The starting design was a minibinder of 94 residues, modelled against a bacterial 8-oxo-dGTP diphosphatase.

Target sequence: MKENISVVAGMLYKKGKFLIGRRLPDDLGGGYWEFPGGKREEKESSEHCLIRELNEELGIVVESFSFFTSYDYEHPDKIYDLCFYLVTGYKGSIIMNAHDKLEWVSIDDMKNYKLLPGESPLMKKLNEENFK

Starting binder sequence: MGEGEQERRFRAAKRDGLALLEEYMKAPTKENAKRFLKKLRPILRRLNPLTTPKAKAAYKILFHLFKRIRRDPGMPQEEARAVTEKRKRELEAQ

Here is the predicted structure of the unmutated complex.
Amino acid sequence: MKENISVVAGMLYKKGKFLIGRRLPDDLGGGYWEFPGGKREEKESSEHCLIRELNEELGIVVESFSFFTSYDYEHPDKIYDLCFYLVTGYKGSIIMNAHDKLEWVSIDDMKNYKLLPGESPLMKKLNEENFK
Amino acid sequence: MGEGEQERRFRAAKRDGLALLEEYMKAPTKENAKRFLKKLRPILRRLNPLTTPKAKAAYKILFHLFKRIRRDPGMPQEEARAVTEKRKRELEAQ
């Protein structure tokens, strides 16, 4: 039986663009771009995880968010339960605690970025819905 | 909070962080990685509210290490020791 890992990520959305960050080159998945987020802790709700991770990684206090989608992404040794929230309101200035670059990117321009493979189903859904 | 108090809290967190990194490097097993991460999180929480440049740099250094180990706590011990030692050197420079 493969290990299940719950991951929560925030899709900060502002003026038609989403915030993505590039993992450090010496990290696992280094050089790939991702929506900010991380592993859910034991006995932690997905909503609390979202708020905590965005505070840790970006220094912000999330105020407005809603569930967007979730799905499993299978890896040889693990199954990642990926949960994505749309984030439309926060306080504070974004700081770069976890990435070596942050960019606001429209859906149309996402094709120019090397996103983590596990985010491909998310991108398909975003393109099929009203986020074009 | 005044800068004097921030500097005091920074120095204490840095000292505790360096000691923790040394302890982990002695035996960076998967089991010890779990304990390491549990002990590192409170140190990160002590650094997070500090606004001085050194404290911000220390937070980033330790948070990068935290995420690296959390993503692969069972990495080979030689690799775990190397990534931790790199971050220790960076923290010492703060």

The binder sat mainly on its third helix. Along it, Tyr59, Lys60, Phe63 and His64 met a patch around the target's Glu56 and Asn97, while Lys67, Arg68, Arg70 and Arg71 faced a largely acidic surface. From helix 2, Arg41 paired with target Glu41 and Glu56, and Asn48 hydrogen-bonded to target Asn55. From helix 4, Lys86 and Arg87 reached target Asp26.

All structures and rankings here are predictions, with no measured affinities behind them. Each round mutated the current lead, the best design so far, and was compared with it.

## Round 1: R41Y and K60F

The pair R41Y and K60F ranked far worse. Binder Arg41 had formed salt bridges with target Glu41 and Glu56, and binder Lys60 had hydrogen-bonded to the target's Met96 backbone. Neither aromatic replacement carried a positive charge, but the complex could not be modelled reliably, so the new contacts and each mutation's share of the damage were unknown.

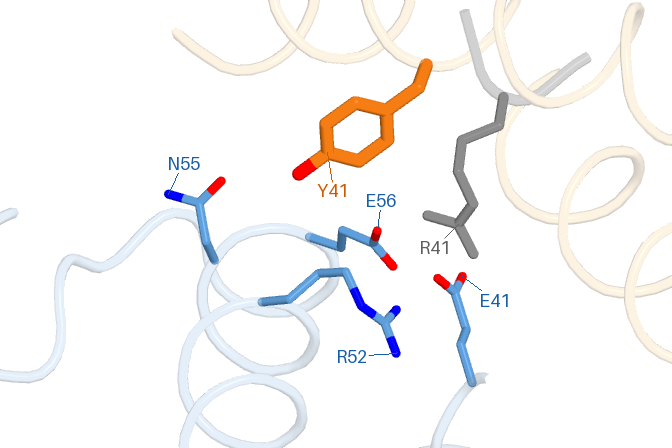
R41Y near target Glu41, Arg52, Asn55 and Glu56, with the old side chain gray, the new one orange and target residues blue. Throughout, dashed lines are the polar contacts of just the one model drawn; some don't hold up in repeat predictions, and the text doesn't count them.

## Round 2: R41M

On its own, R41M ranked far worse. Again no dependable binding arrangement emerged. Methionine is long and flexible like arginine but uncharged, which suggested that the salt bridges to target Glu41 and Glu56 mattered, despite the like charge of target Arg52 nearby.

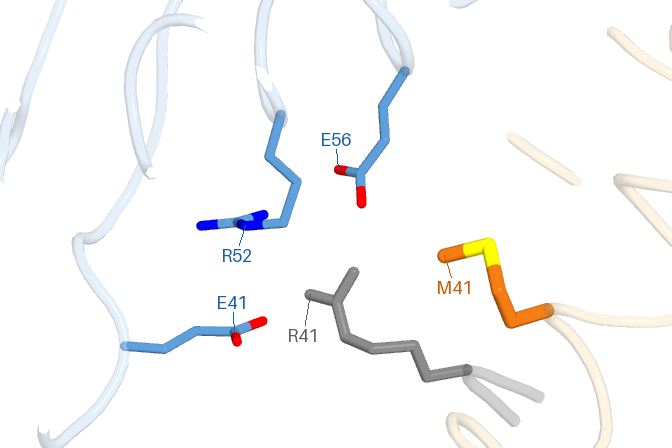
R41M beside target Glu41, Arg52 and Glu56.

## Round 3: R71L

With R71L, the design ranked worse. Binder Arg71 had bridged to target Asp27 and Glu34 while lying against Arg23 and Leu28. Leucine only grazed target Ile5, Leu28, Lys78 and Tyr80, and hydrogen bonds shifted elsewhere. A short hydrocarbon was probably a poor exchange for a side chain that reached the acids.

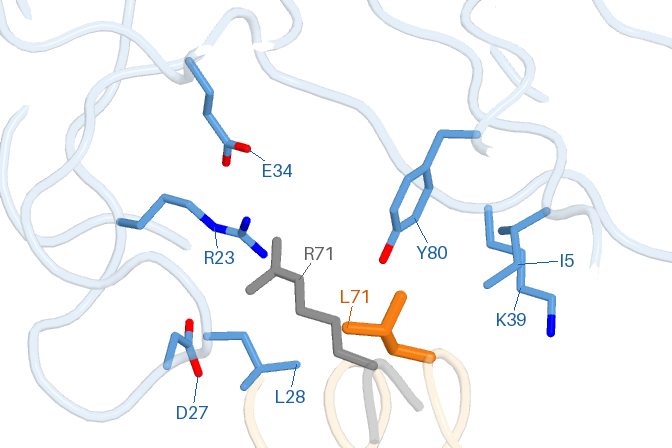
R71L among target Ile5, Arg23, Asp27, Leu28, Glu34, Lys39 and Tyr80.

## Round 4: R11E and F63M

Together, R11E and F63M ranked better, and both entered the current lead. Binder position 11, on helix 1, had no lasting target contact in either form. Phe63 had rested against target Glu56, Glu57, Asn97 and Ala98, whereas Met63 kept only Glu56. A flexible chain may have suited this polar patch better than a rigid ring, but the contacts did not explain the gain, and neither mutation was tested alone.

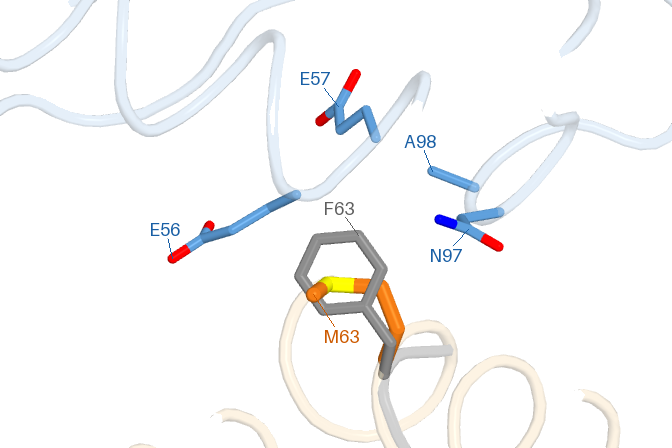
F63M with target Glu56, Glu57, Asn97 and Ala98.

## Round 5: K60Q and R71V

Combining K60Q with R71V gave a design that ranked far worse. Its placement on the target was too uncertain to read. Valine could not supply Arg71's salt bridges to target Asp27 and Glu34, echoing round 3, though replacing Lys60 beside target Asn97 may also have contributed.

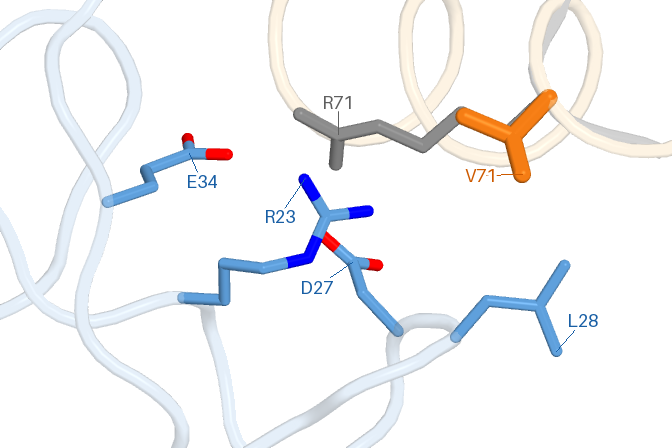
R71V near target Arg23, Asp27, Leu28 and Glu34.

## Round 6: K60L

The single mutation K60L ranked worse. Leucine kept lysine's contact with target Asn97 and added Ala98, which binder Met63 now touched too. Elsewhere, binder Lys67 lost its salt bridge to target Glu53. That loss, or placing a hydrophobic group beside a polar loop, may have outweighed the extra packing.

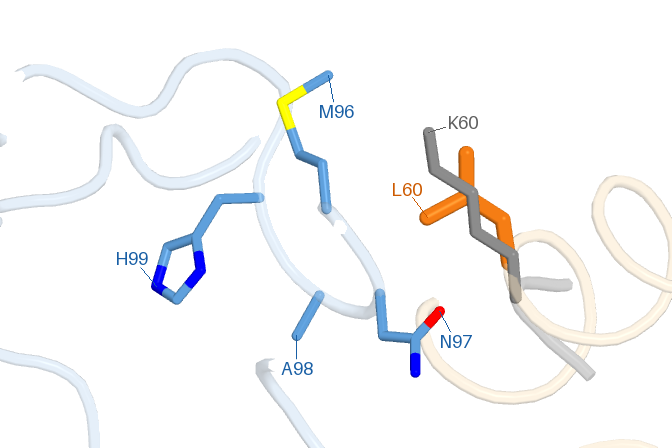
K60L alongside target Met96, Asn97, Ala98 and His99.

## Round 7: R70Q

R70Q ranked far better and was carried into the current lead. Binder Arg70 had bridged to target Glu41 and Glu53 and hydrogen-bonded to the Lys39 backbone, but it also sat near positively charged Arg52. Glutamine simply leaned on Lys39, while binder Lys67 gained packing against target Glu57. Removing bulk and positive charge from a spot beside Arg52 and Lys39 was plausibly worth more than the bonds given up.

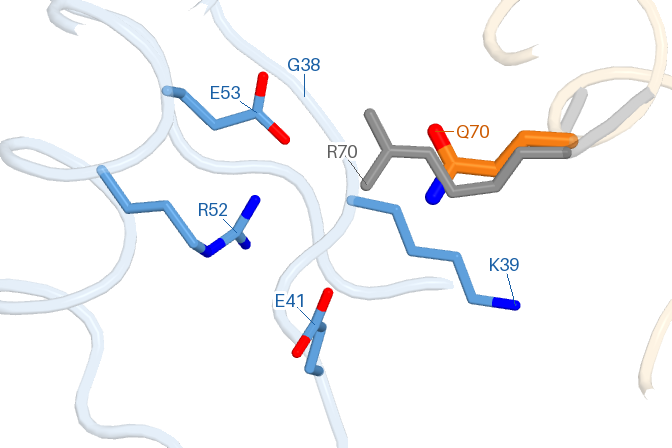
R70Q amid target Gly38, Lys39, Glu41, Arg52 and Glu53.

## Round 8: R41A and R71Q

The design carrying R41A and R71Q ranked far worse. No trustworthy complex was predicted. These mutations removed the charges that had paired with target Glu41 and Glu56 on one side and Asp27 and Glu34 on the other. Both arginines had already proved sensitive alone, so either loss could have contributed.

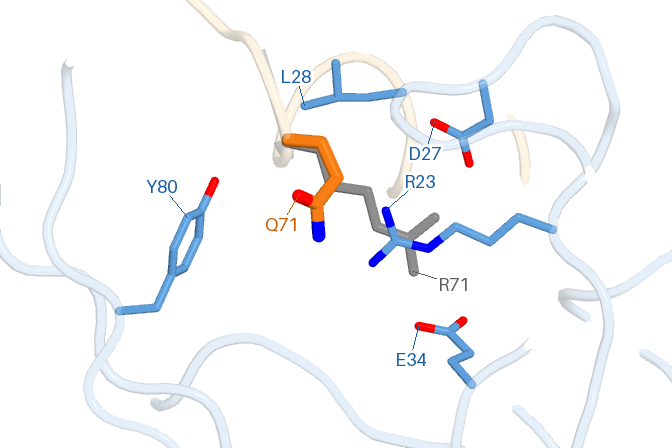
R71Q, overlaid on the earlier design's pose, with target Arg23, Asp27, Leu28, Glu34 and Tyr80.

## Round 9: Y59I and K67R

Y59I paired with K67R ranked far worse. Ile59 still touched target Asn97 but lacked tyrosine's hydrogen bond to the Glu56 backbone. Arg67 kept lysine's salt bridges to target Glu53 and Glu57 and added Glu56, yet lost the hydrogen bond to the Gly37 backbone. Binder Asn48 also let go of target Asn55. The extra charge pairing apparently could not offset these losses, though the two mutations could not be judged separately.

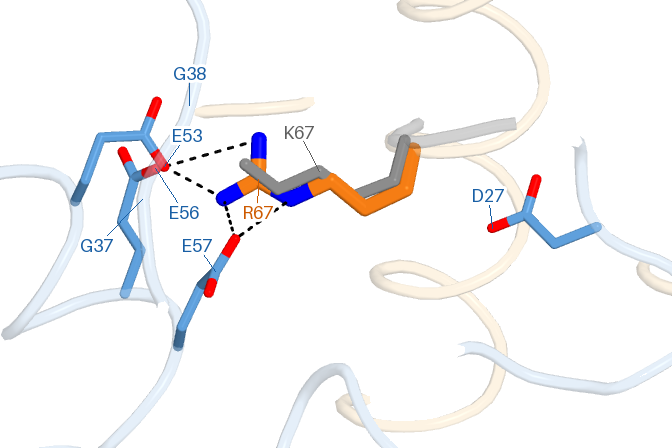
K67R with target Asp27, Gly37, Gly38, Glu53, Glu56 and Glu57.

## Round 10: Y59W

Y59W, made alone, ranked far worse. Tryptophan lay against target Glu56 and Asn97 without reproducing tyrosine's bond to the Glu56 backbone. The hydrogen bonds from binder Asn48 to target Asn55 and from binder Lys67 to target Gly37 disappeared too. The larger ring, lacking a hydroxyl, seemed to unsettle the surrounding interface.

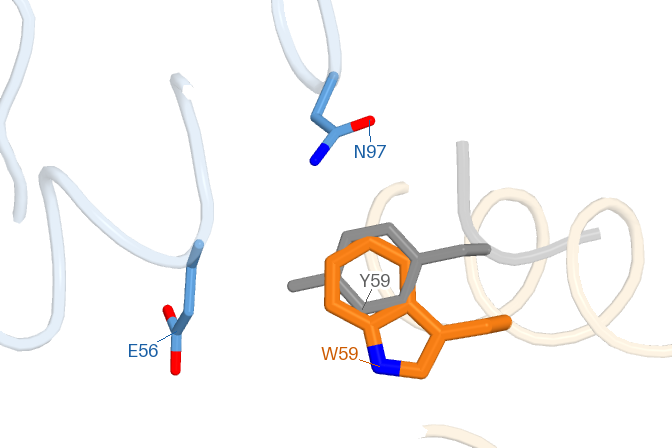
Y59W next to target Glu56 and Asn97.

## Round 11: R68L and K86Y

After R68L and K86Y, the design ranked worse. Binder Arg68 had hydrogen-bonded to the target's Asp26 backbone and touched Asp27; leucine merely rested against Asp26. Tyr86 lost lysine's salt bridge to Asp26 and found no regular partner. Binder Tyr59 and Lys67 also lost their bonds to the target backbone. This acidic loop probably preferred polar partners, though neither mutation was isolated.

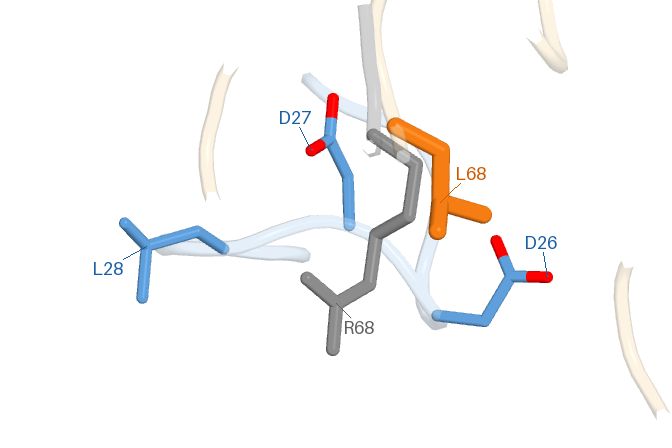
R68L by target Asp26, Asp27 and Leu28.

## Round 12: Q70E

Q70E ranked about the same, so glutamine stayed. Glutamate kept the contact with target Lys39 but came near the like charge of Glu53, and binder Lys67 lost its bond to target Gly37. That both residues served similarly suggested the gain in round 7 came from shedding arginine's charge or size, rather than from glutamine's amide.

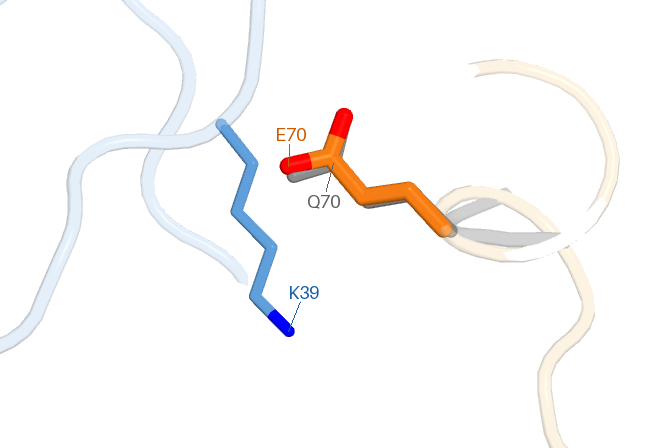
Q70E against target Lys39.

## Round 13: Y59F and R71Q

With both Y59F and R71Q in place, the design ranked far worse. Phenylalanine touched target Glu56 and Asn97 but had no hydroxyl for the backbone bond. Gln71 hydrogen-bonded to the target's Leu28 backbone and touched Asp27, without arginine's salt bridges to Asp27 and Glu34. Both sites thus kept some packing while losing specific polar interactions, a likely reason for the fall.

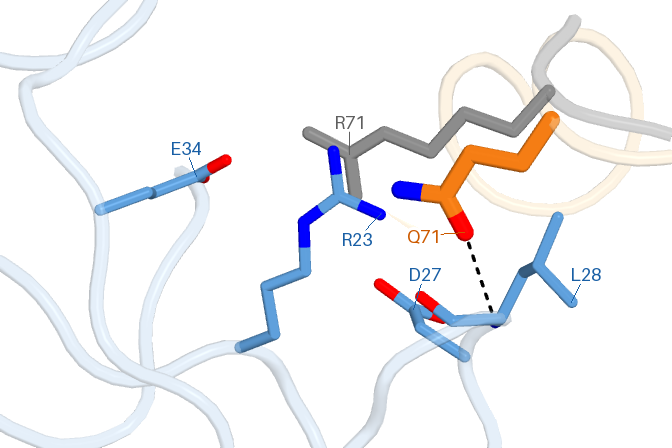
R71Q with target Arg23, Asp27, Leu28 and Glu34.

## Round 14: K86H

K86H left the ranking essentially unchanged and was not kept. Histidine lost lysine's salt bridge to target Asp26 and made no persistent contact in its place. That bridge therefore looked dispensable, perhaps because binder Arg87 also paired with Asp26.

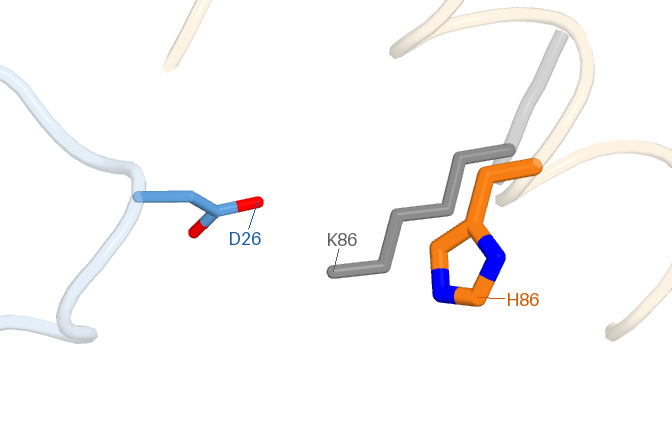
K86H and target Asp26.

## Round 15: Y59H and H64R

The combination of Y59H and H64R ranked far worse. His59 only brushed target Glu56 and Asn97, missing tyrosine's backbone bond. Arg64 kept histidine's contact with target Leu24 but lost Ala98 and the hydrogen bond to the Asn97 backbone. Binder Lys60 also slipped off Asn97. The hold on this loop appeared to loosen, with either mutation possibly responsible.

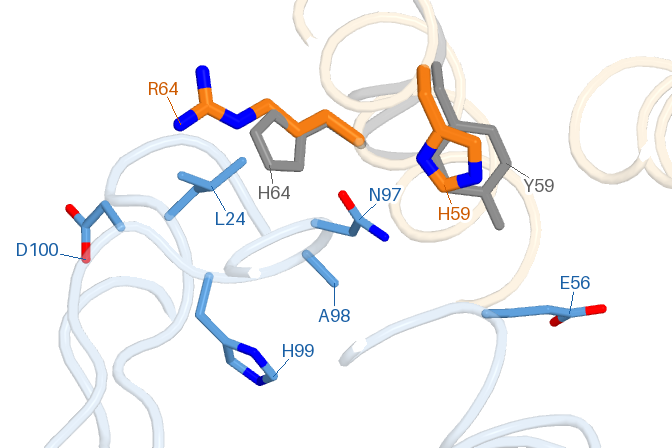
H64R and Y59H with target Leu24, Glu56, Asn97, Ala98, His99 and Asp100.

## Round 16: G17A and N48Q

G17A and N48Q together ranked better, and both joined the current lead. Gln48 kept asparagine's hydrogen bond to target Asn55 and, being longer, also reached that residue's backbone. Binder Met63 gained contact with target Ala98, while binder His64 lost its bond to Asn97. Ala17 had no regular target contact but may have steadied helix 1, since alanine favors helices more than glycine does. Either mutation could have helped.

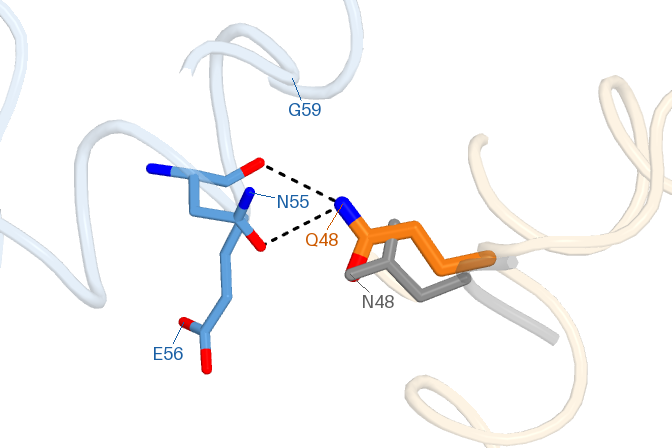
N48Q near target Asn55, Glu56 and Gly59.

## Round 17: K67L and R71L

Introducing K67L and R71L produced a design that ranked far worse. The prediction did not settle on a credible complex. Binder Lys67 had paired with target Glu53 and Glu57, and Arg71 with Asp27 and Glu34. Leucines could offer those acids no countercharge, which probably cost helix 3 much of its hold.

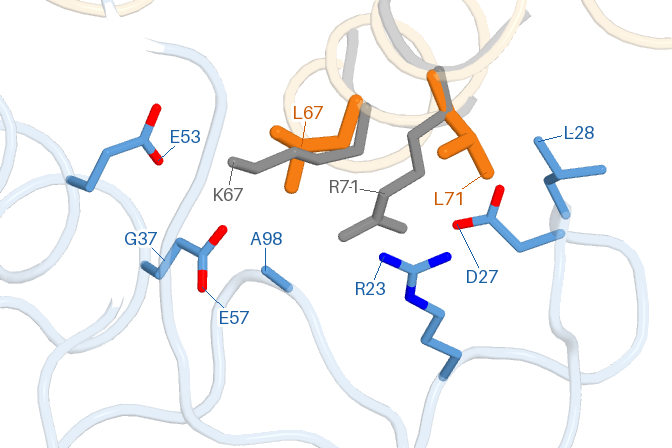
K67L and R71L, overlaid on the earlier design's pose, with target Arg23, Asp27, Leu28, Gly37, Glu53, Glu57 and Ala98.

## The final design

The best design overall came from round 16 and carried R11E, G17A, N48Q, F63M and R70Q. It ranked far better than the start, and its interface was predicted with confidence.

Final binder sequence: MGEGEQERRFEAAKRDALALLEEYMKAPTKENAKRFLKKLRPILRRLQPLTTPKAKAAYKILMHLFKRIQRDPGMPQEEARAVTEKRKRELEAQ

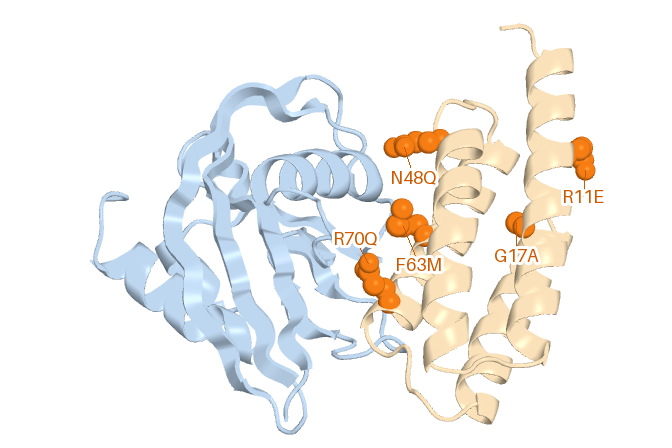
The whole final complex, with the target pale blue, the binder pale orange and side chains that differ from the start as orange spheres.

The predictions favored positive charge where it met the target's acids: binder Arg41 at Glu41 and Glu56, and binder Arg71 at Asp27 and Glu34. Lys67, at target Glu53, Glu57 and the Gly37 backbone, seemed to belong with them, though it was never changed alone. Binder position 70, near target Lys39 and Arg52, was the exception, where glutamine or glutamate was preferred to arginine.

They also favored well-placed polar groups. Every design that replaced binder Tyr59 lost its bond to the target's Glu56 backbone and ranked far worse, and lysine outranked leucine at position 60. Gln48 at target Asn55 and a flexible Met63 at target Glu56 and Ala98 each arrived in a better-ranked pair. The case for keeping binder His64 and Arg68 likewise rested on paired mutations, while Lys86 tolerated histidine.

In these models, the changes to avoid were neutralizing Arg41 or Arg71, restoring arginine at position 70, and trading the binder's polar contacts for hydrophobic packing.